A binder for this site on glycosyl transferase group 1, from Alphaproteobacteria, faces a problem of mixed chemistry. The surface is mostly helical, with leucines and alanines lying close to acidic and basic side chains. Covering nonpolar groups is usually favorable, but taking water away from the charges beside them has a cost.

Every structure and binding outcome described here was computed, not measured.

Target sequence: MRVGILALSAGLILASLPTASDAQRADNDIFPRSTALQQEGQKAQEAGDLNLAIDLYESALAADPRNRSAIIALAQVARAQGLPGKAIGLYREALVLEPNDVVALTGQGEALADKGALELAREKLAEAQRVCGDKCPQVAALEKTIASSASKRVVAAEVLVPKPVVATVGASNQN

The starting design, a 66-residue minibinder: EEEDDDGGKTGPGNFLDFLQQMAIAAKNKDEAALKRLHANRPRSYFGSISFEDFKARAKRFTRAFQ

## L16F

The first variant put L16F into the binder's first helix, and predicted affinity stayed about the same. L16 had rested against the target's L61, P65 and I71. Phenylalanine kept the last two and exchanged L61 for E93 and L97, apparently an even trade. The starting design remained the running best.

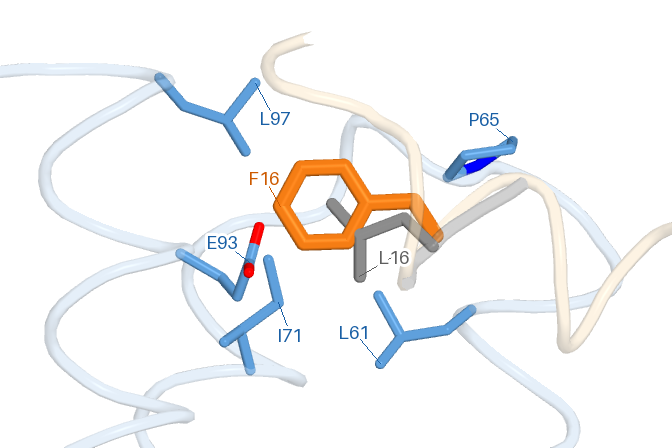
L16F near target L61, P65, I71, E93 and L97, with the old side chain in gray, the new one in orange and target residues in blue. These views use one predicted model apiece and draw its polar contacts as dashes; the description keeps to bonds found in a majority of the models.

## Y45L and R57H

Pairing Y45L in a loop with R57H in the third helix made predicted binding far weaker. Y45 had hydrogen-bonded to the target's E58 and lain against K86 and L90, while binder R57 formed a salt bridge with the same glutamate. The variant could not be placed reliably on the target. Disturbing two partners of E58 may explain this, though the edits' effects could not be separated.

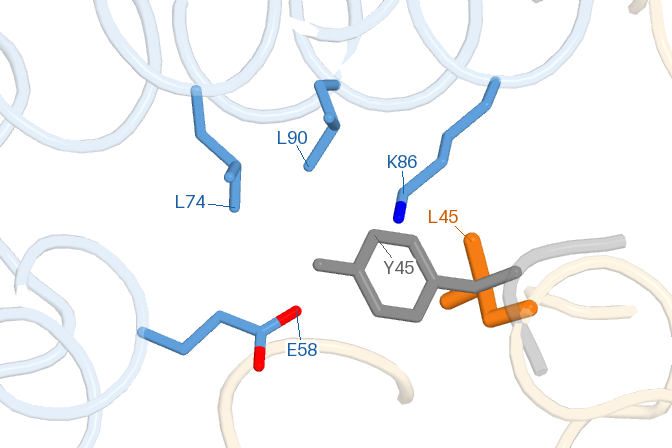
Y45L with target E58, L74, K86 and L90.

## L16Y

With L16Y, the design was predicted to bind far worse. Tyrosine kept leucine's contacts with target L61, P65 and I71 and added E93, but binder F15 lost touch with E93, and binder Q20 with P65. Since phenylalanine had been tolerated, the likely culprit was the extra hydroxyl, which found no hydrogen-bond partner on this largely nonpolar patch.

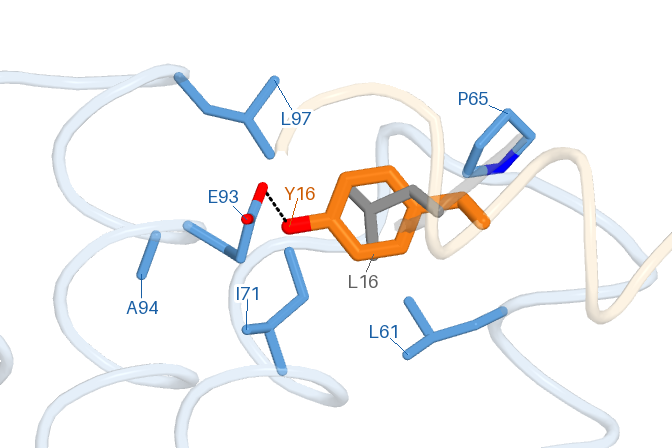
L16Y among target L61, P65, I71, E93, A94 and L97.

## R60Y

Predicted affinity decreased sharply with R60Y in the third helix. The arginine had formed a salt bridge with target D55 and a backbone hydrogen bond to S59, whereas tyrosine only grazed both. Nearby, binder R63 came away from target L37 and L56. A neutral ring could not replace the charge pair, and its loss seemed to loosen this stretch of helix.

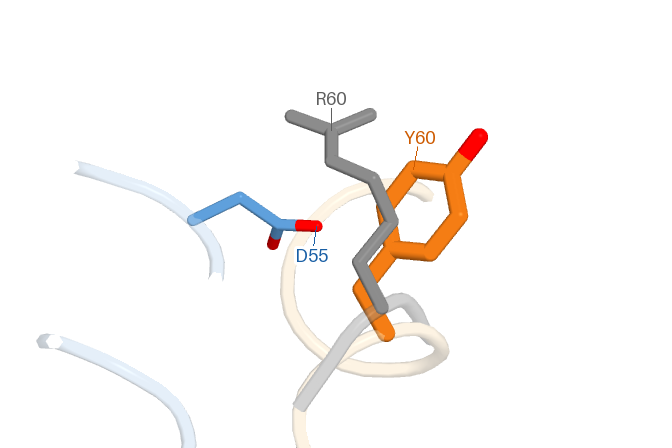
R60Y beside target D55.

## R63K

One turn along the helix, R63K was predicted to diminish binding. Lysine preserved the backbone hydrogen bond to target R33 but gave up arginine's contacts with L37, L56 and S59. Both side chains are positive, so the difference probably lay in how they fitted the surface.

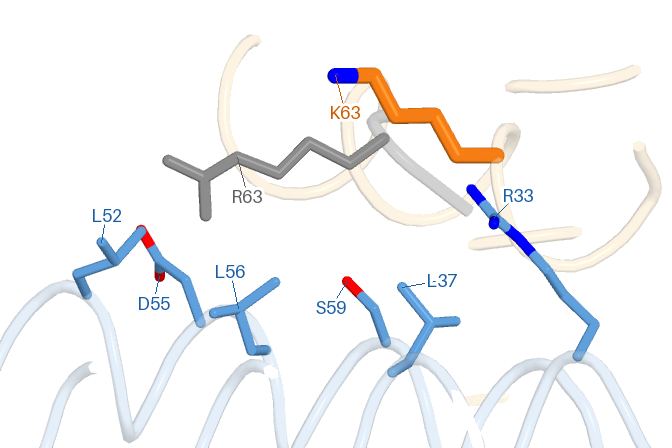
R63K with target R33, L37, L56 and S59.

## Y45D and R57H

The variant combining Y45D and R57H was predicted to bind much worse. Aspartate formed a salt bridge with target K86 but lost tyrosine's contacts with E58 and L90. Histidine offered E58 a hydrogen bond in place of arginine's salt bridge. The binder also shifted on the target, suggesting that the new polar pairs could not hold the original arrangement.

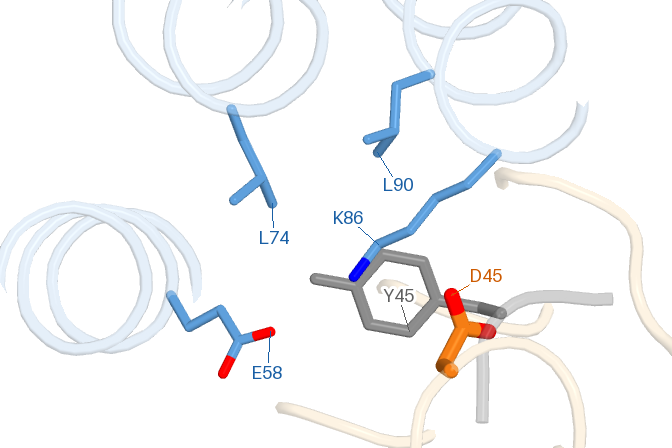
Y45D near target E58, L74, K86 and L90.

## R60E and A64R

Two third-helix edits, R60E and A64R, greatly weakened predicted binding. R60 had paired with target D55, and A64 had sat against target A62 and A63. No dependable bound structure emerged. Glutamate could have been repelled by D55, and arginine could have crowded a spot suited to alanine, but neither edit was tested alone.

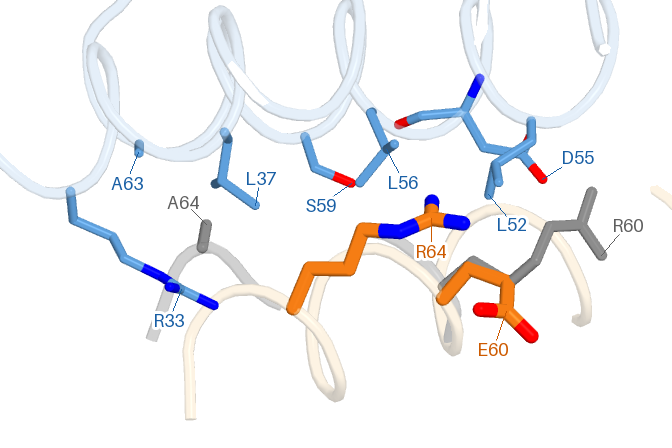
A64R and R60E laid onto the earlier design's pose, near target R33, D55, S59 and A63.

## Y45D

On its own, Y45D decreased predicted affinity. Tyrosine's hydrogen bond to target E58 and its packing against L90 disappeared, leaving an aspartate that merely brushed K86. A short, negative side chain seemed a poor substitute beside a glutamate and a leucine. The loss was milder than for Y45D with R57H, implying that histidine had added to the damage in that pair.

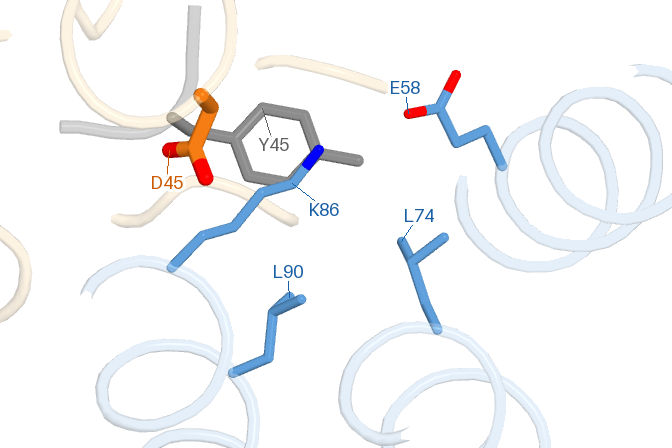
Y45D with target E58, L74, K86 and L90.

## F61R

Predicted binding was far weaker after F61R in the third helix. Phenylalanine had leaned on target E58. Arginine kept that contact, added a salt bridge to it and reached A62, while binder R60 lost its backbone hydrogen bond to target S59. The contacts alone hardly explained so large a drop. Perhaps another long, positive side chain fitted poorly beside the binder's R57 and R60.

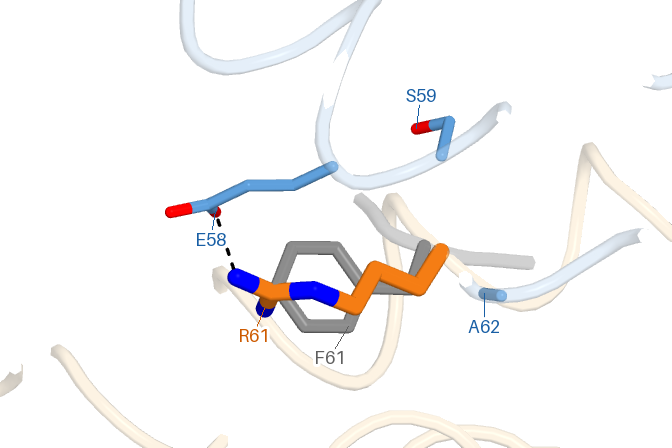
F61R facing target E58, S59 and A62.

## F15I

F15I, in the first helix, was predicted to boost binding. Phenylalanine had touched target L90 and E93, and isoleucine touched only E93, so no added contact accounted for the gain. The smaller, branched side chain may simply have been easier to accommodate. This variant became the running best, and F15I was carried forward.

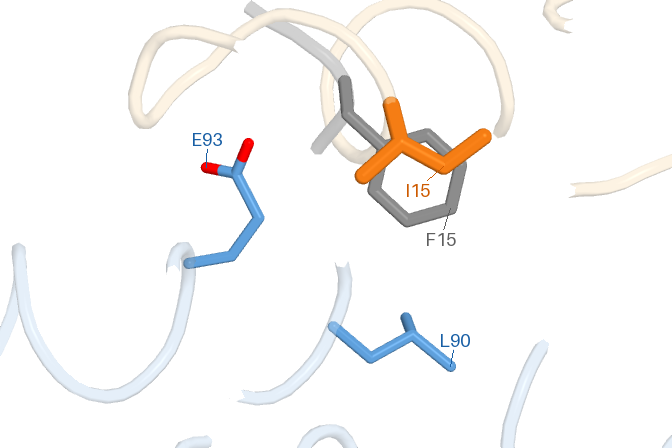
F15I beside target L90 and E93.

## G13D and Y45L

Adding the loop edits G13D and Y45L to the new running best decreased predicted affinity steeply. G13 had only skimmed target E93, while Y45 had engaged E58, K86 and L90. The variant had no trustworthy position on the target. Losing tyrosine was the more obvious suspect, although replacing a flexible glycine could also have strained its loop.

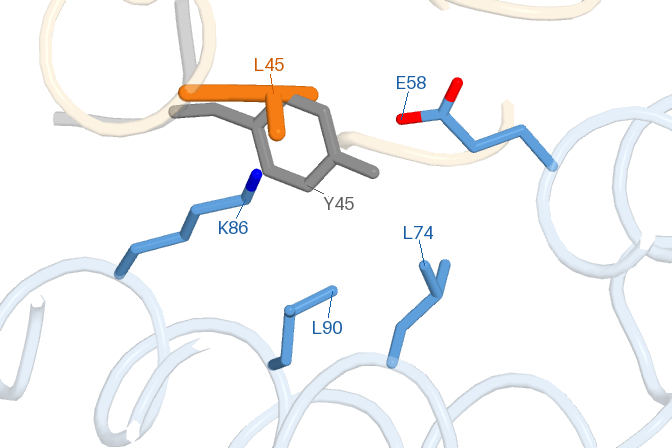
Y45L laid onto the earlier design's pose, with target E58, L74, K86 and L90.

## K9R and R63V

Together, K9R and R63V left predicted binding essentially unchanged, and neither was kept. Loop position 9 made no lasting target contact with either side chain. At position 63, valine retained the backbone hydrogen bond to target R33 and the contact with L37, but not those with L56 or S59. Lysine had lost L37 as well and fared worse, hinting that this contact mattered, though K9R and the different background blurred the comparison.

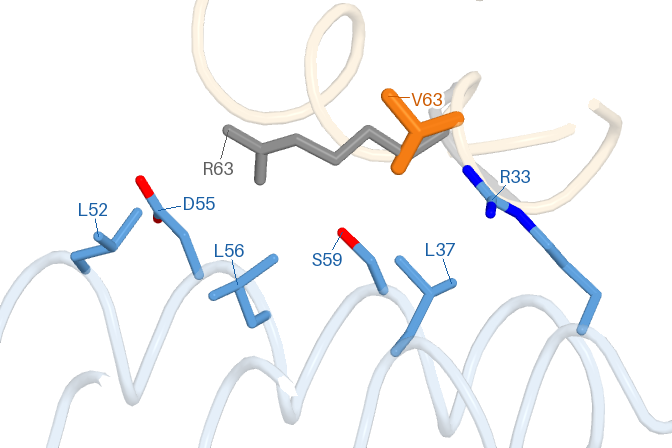
R63V near target R33, L37, L56 and S59.

## Y45L

Y45L alone was predicted to bind far worse than the running best. Where tyrosine had spanned target E58, K86 and L90, the leucine variant gave no reliable bound arrangement. Hydrophobic character was evidently not enough here, plausibly because leucine lacks both the flat ring and the hydroxyl that bonded to E58.

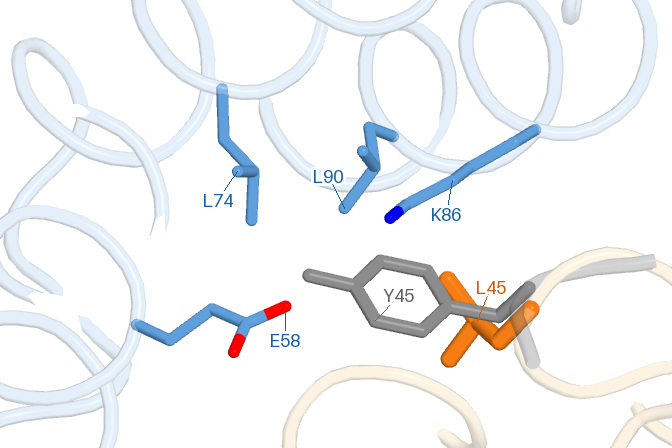
Y45L beside target E58, L74, K86 and L90.

## F18T and R57K

Predicted affinity increased with F18T in the first helix and R57K in the third. Position 18 had no consistent target contact before or after. R57 had paired with target E58 but also sat near the like charge of target K86. Lysine kept the salt bridge and packed against E58 without that close approach. Reduced repulsion was a reasonable explanation, though an indirect effect of F18T remained possible. Both edits joined the running best.

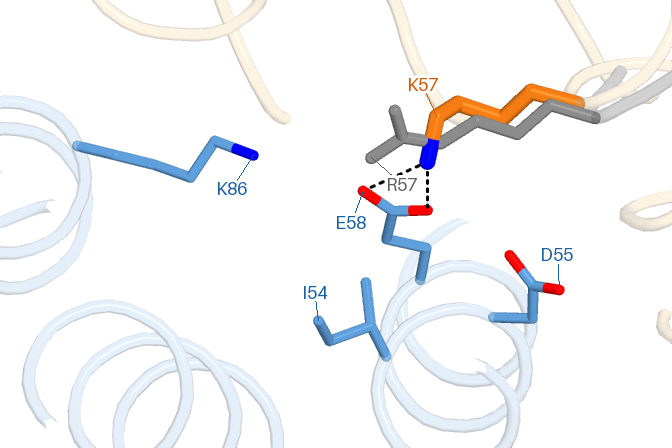
R57K with target I54, D55, E58 and K86.

## Y45L and Q66A

Y45L with Q66A, at the binder's C-terminus, was predicted to diminish binding greatly. Position 66 scarcely reached target R33 in either form. In the running best, Y45 hydrogen-bonded to target E58 and nestled against L74, K86 and L90, whereas leucine made only glancing contact with the last two. Given its earlier result alone, Y45L probably caused most of the loss.

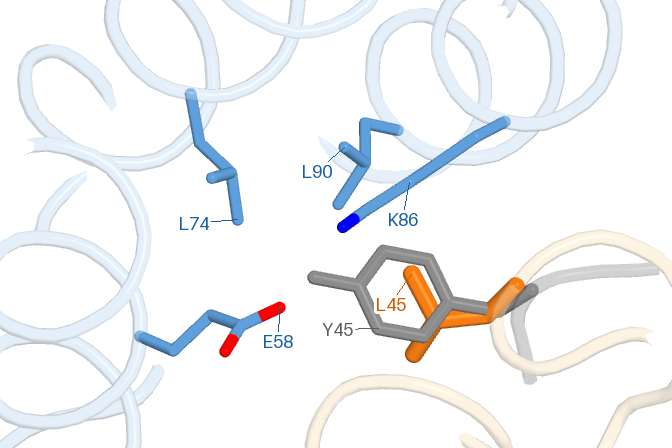
Y45L among target E58, L74, K86 and L90.

## N14G and F61H

The loop edit N14G, together with F61H, made predicted binding stronger. Position 14 stayed at the fringe of target E93. Histidine kept phenylalanine's contact with target E58, added D55, and hydrogen-bonded to E58 and S59, so a compact polar ring appeared to suit this polar patch. Binder T10 also settled against target R92, E93 and V96, possibly helped by glycine's flexibility. Either edit could have contributed, and both were carried forward.

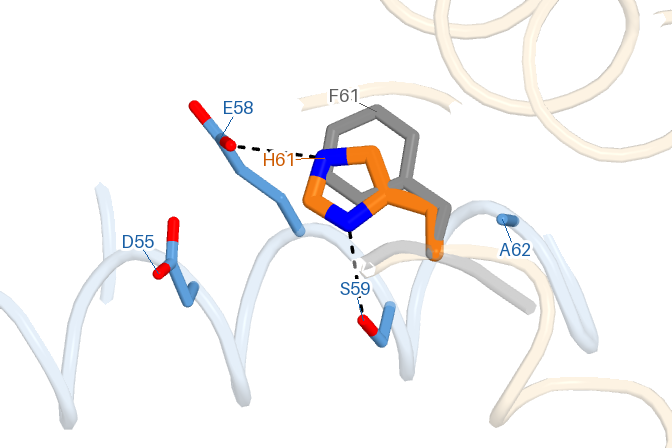
F61H facing target D55, E58, S59 and A62.

## D17E and S48N

With D17E in the first helix and S48N in a loop, predicted affinity held about level. Neither position steadily engaged the target before or after, which fitted the neutral result. Elsewhere, binder H61 gained packing against target S59, while binder I15 and Q20 each lost a hydrogen bond to the target. The edits were not kept.

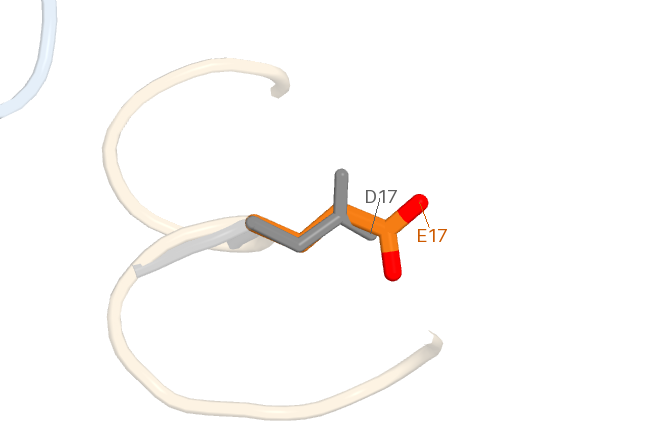
D17E, with no target residue close enough to be drawn.

## H61N

The H61N variant was predicted to bind about as well as the running best and did not replace it. Asparagine still lay against target E58 and hydrogen-bonded to S59, but lost histidine's contact with D55 and its hydrogen bond to E58. This suggested that a modest polar side chain could serve here without a ring.

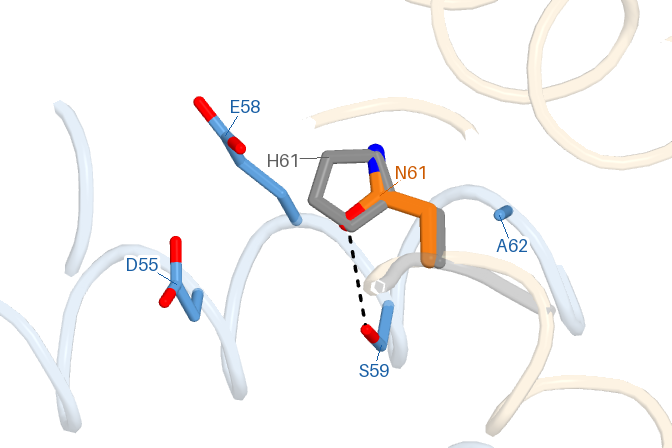
H61N with target D55, E58, S59 and A62.

The best design overall carried N14G, F15I, F18T, R57K and F61H, and it was predicted to bind far better than the start, with a confidently modelled interface.

Its sequence: EEEDDDGGKTGPGGILDTLQQMAIAAKNKDEAALKRLHANRPRSYFGSISFEDFKAKAKRHTRAFQ

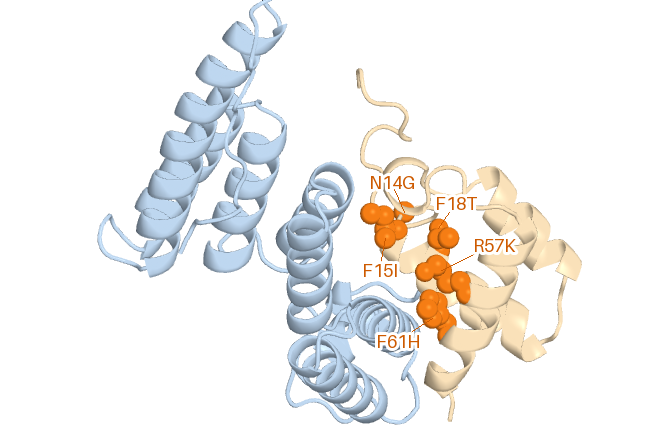
The whole final complex, with the target in pale blue, the binder in pale orange and side chains that differ from the start as orange spheres.

## What this target wants

The predictions favored a binder that surrounded the target's D55, E58 and S59 with well-fitted partners. The clearest preference was for tyrosine at binder position 45, hydrogen-bonding to target E58 while covering L74, K86 and L90. On the third helix, they favored positive side chains at 57 and 60, with K57 bridging target D55 and E58 and R60 pairing with D55. Position 61 suited a compact hydrogen-bonding residue, either histidine or asparagine. Binder R63 lay against target L37, as did an apparently tolerated valine, and the small A64 sat against target A62 and A63.

On the first helix, the predictions favored isoleucine over phenylalanine at 15, and leucine or phenylalanine at 16, facing target P65 and I71. Binder T10, L19 and Q20 completed the modelled interface but were never varied.

The choices to avoid, by these predictions, were leucine or aspartate at binder position 45, tyrosine at 16 or 60, lysine at 63, and R60E combined with A64R. Arginine at 61 was also disfavored, even though it formed a salt bridge with the target.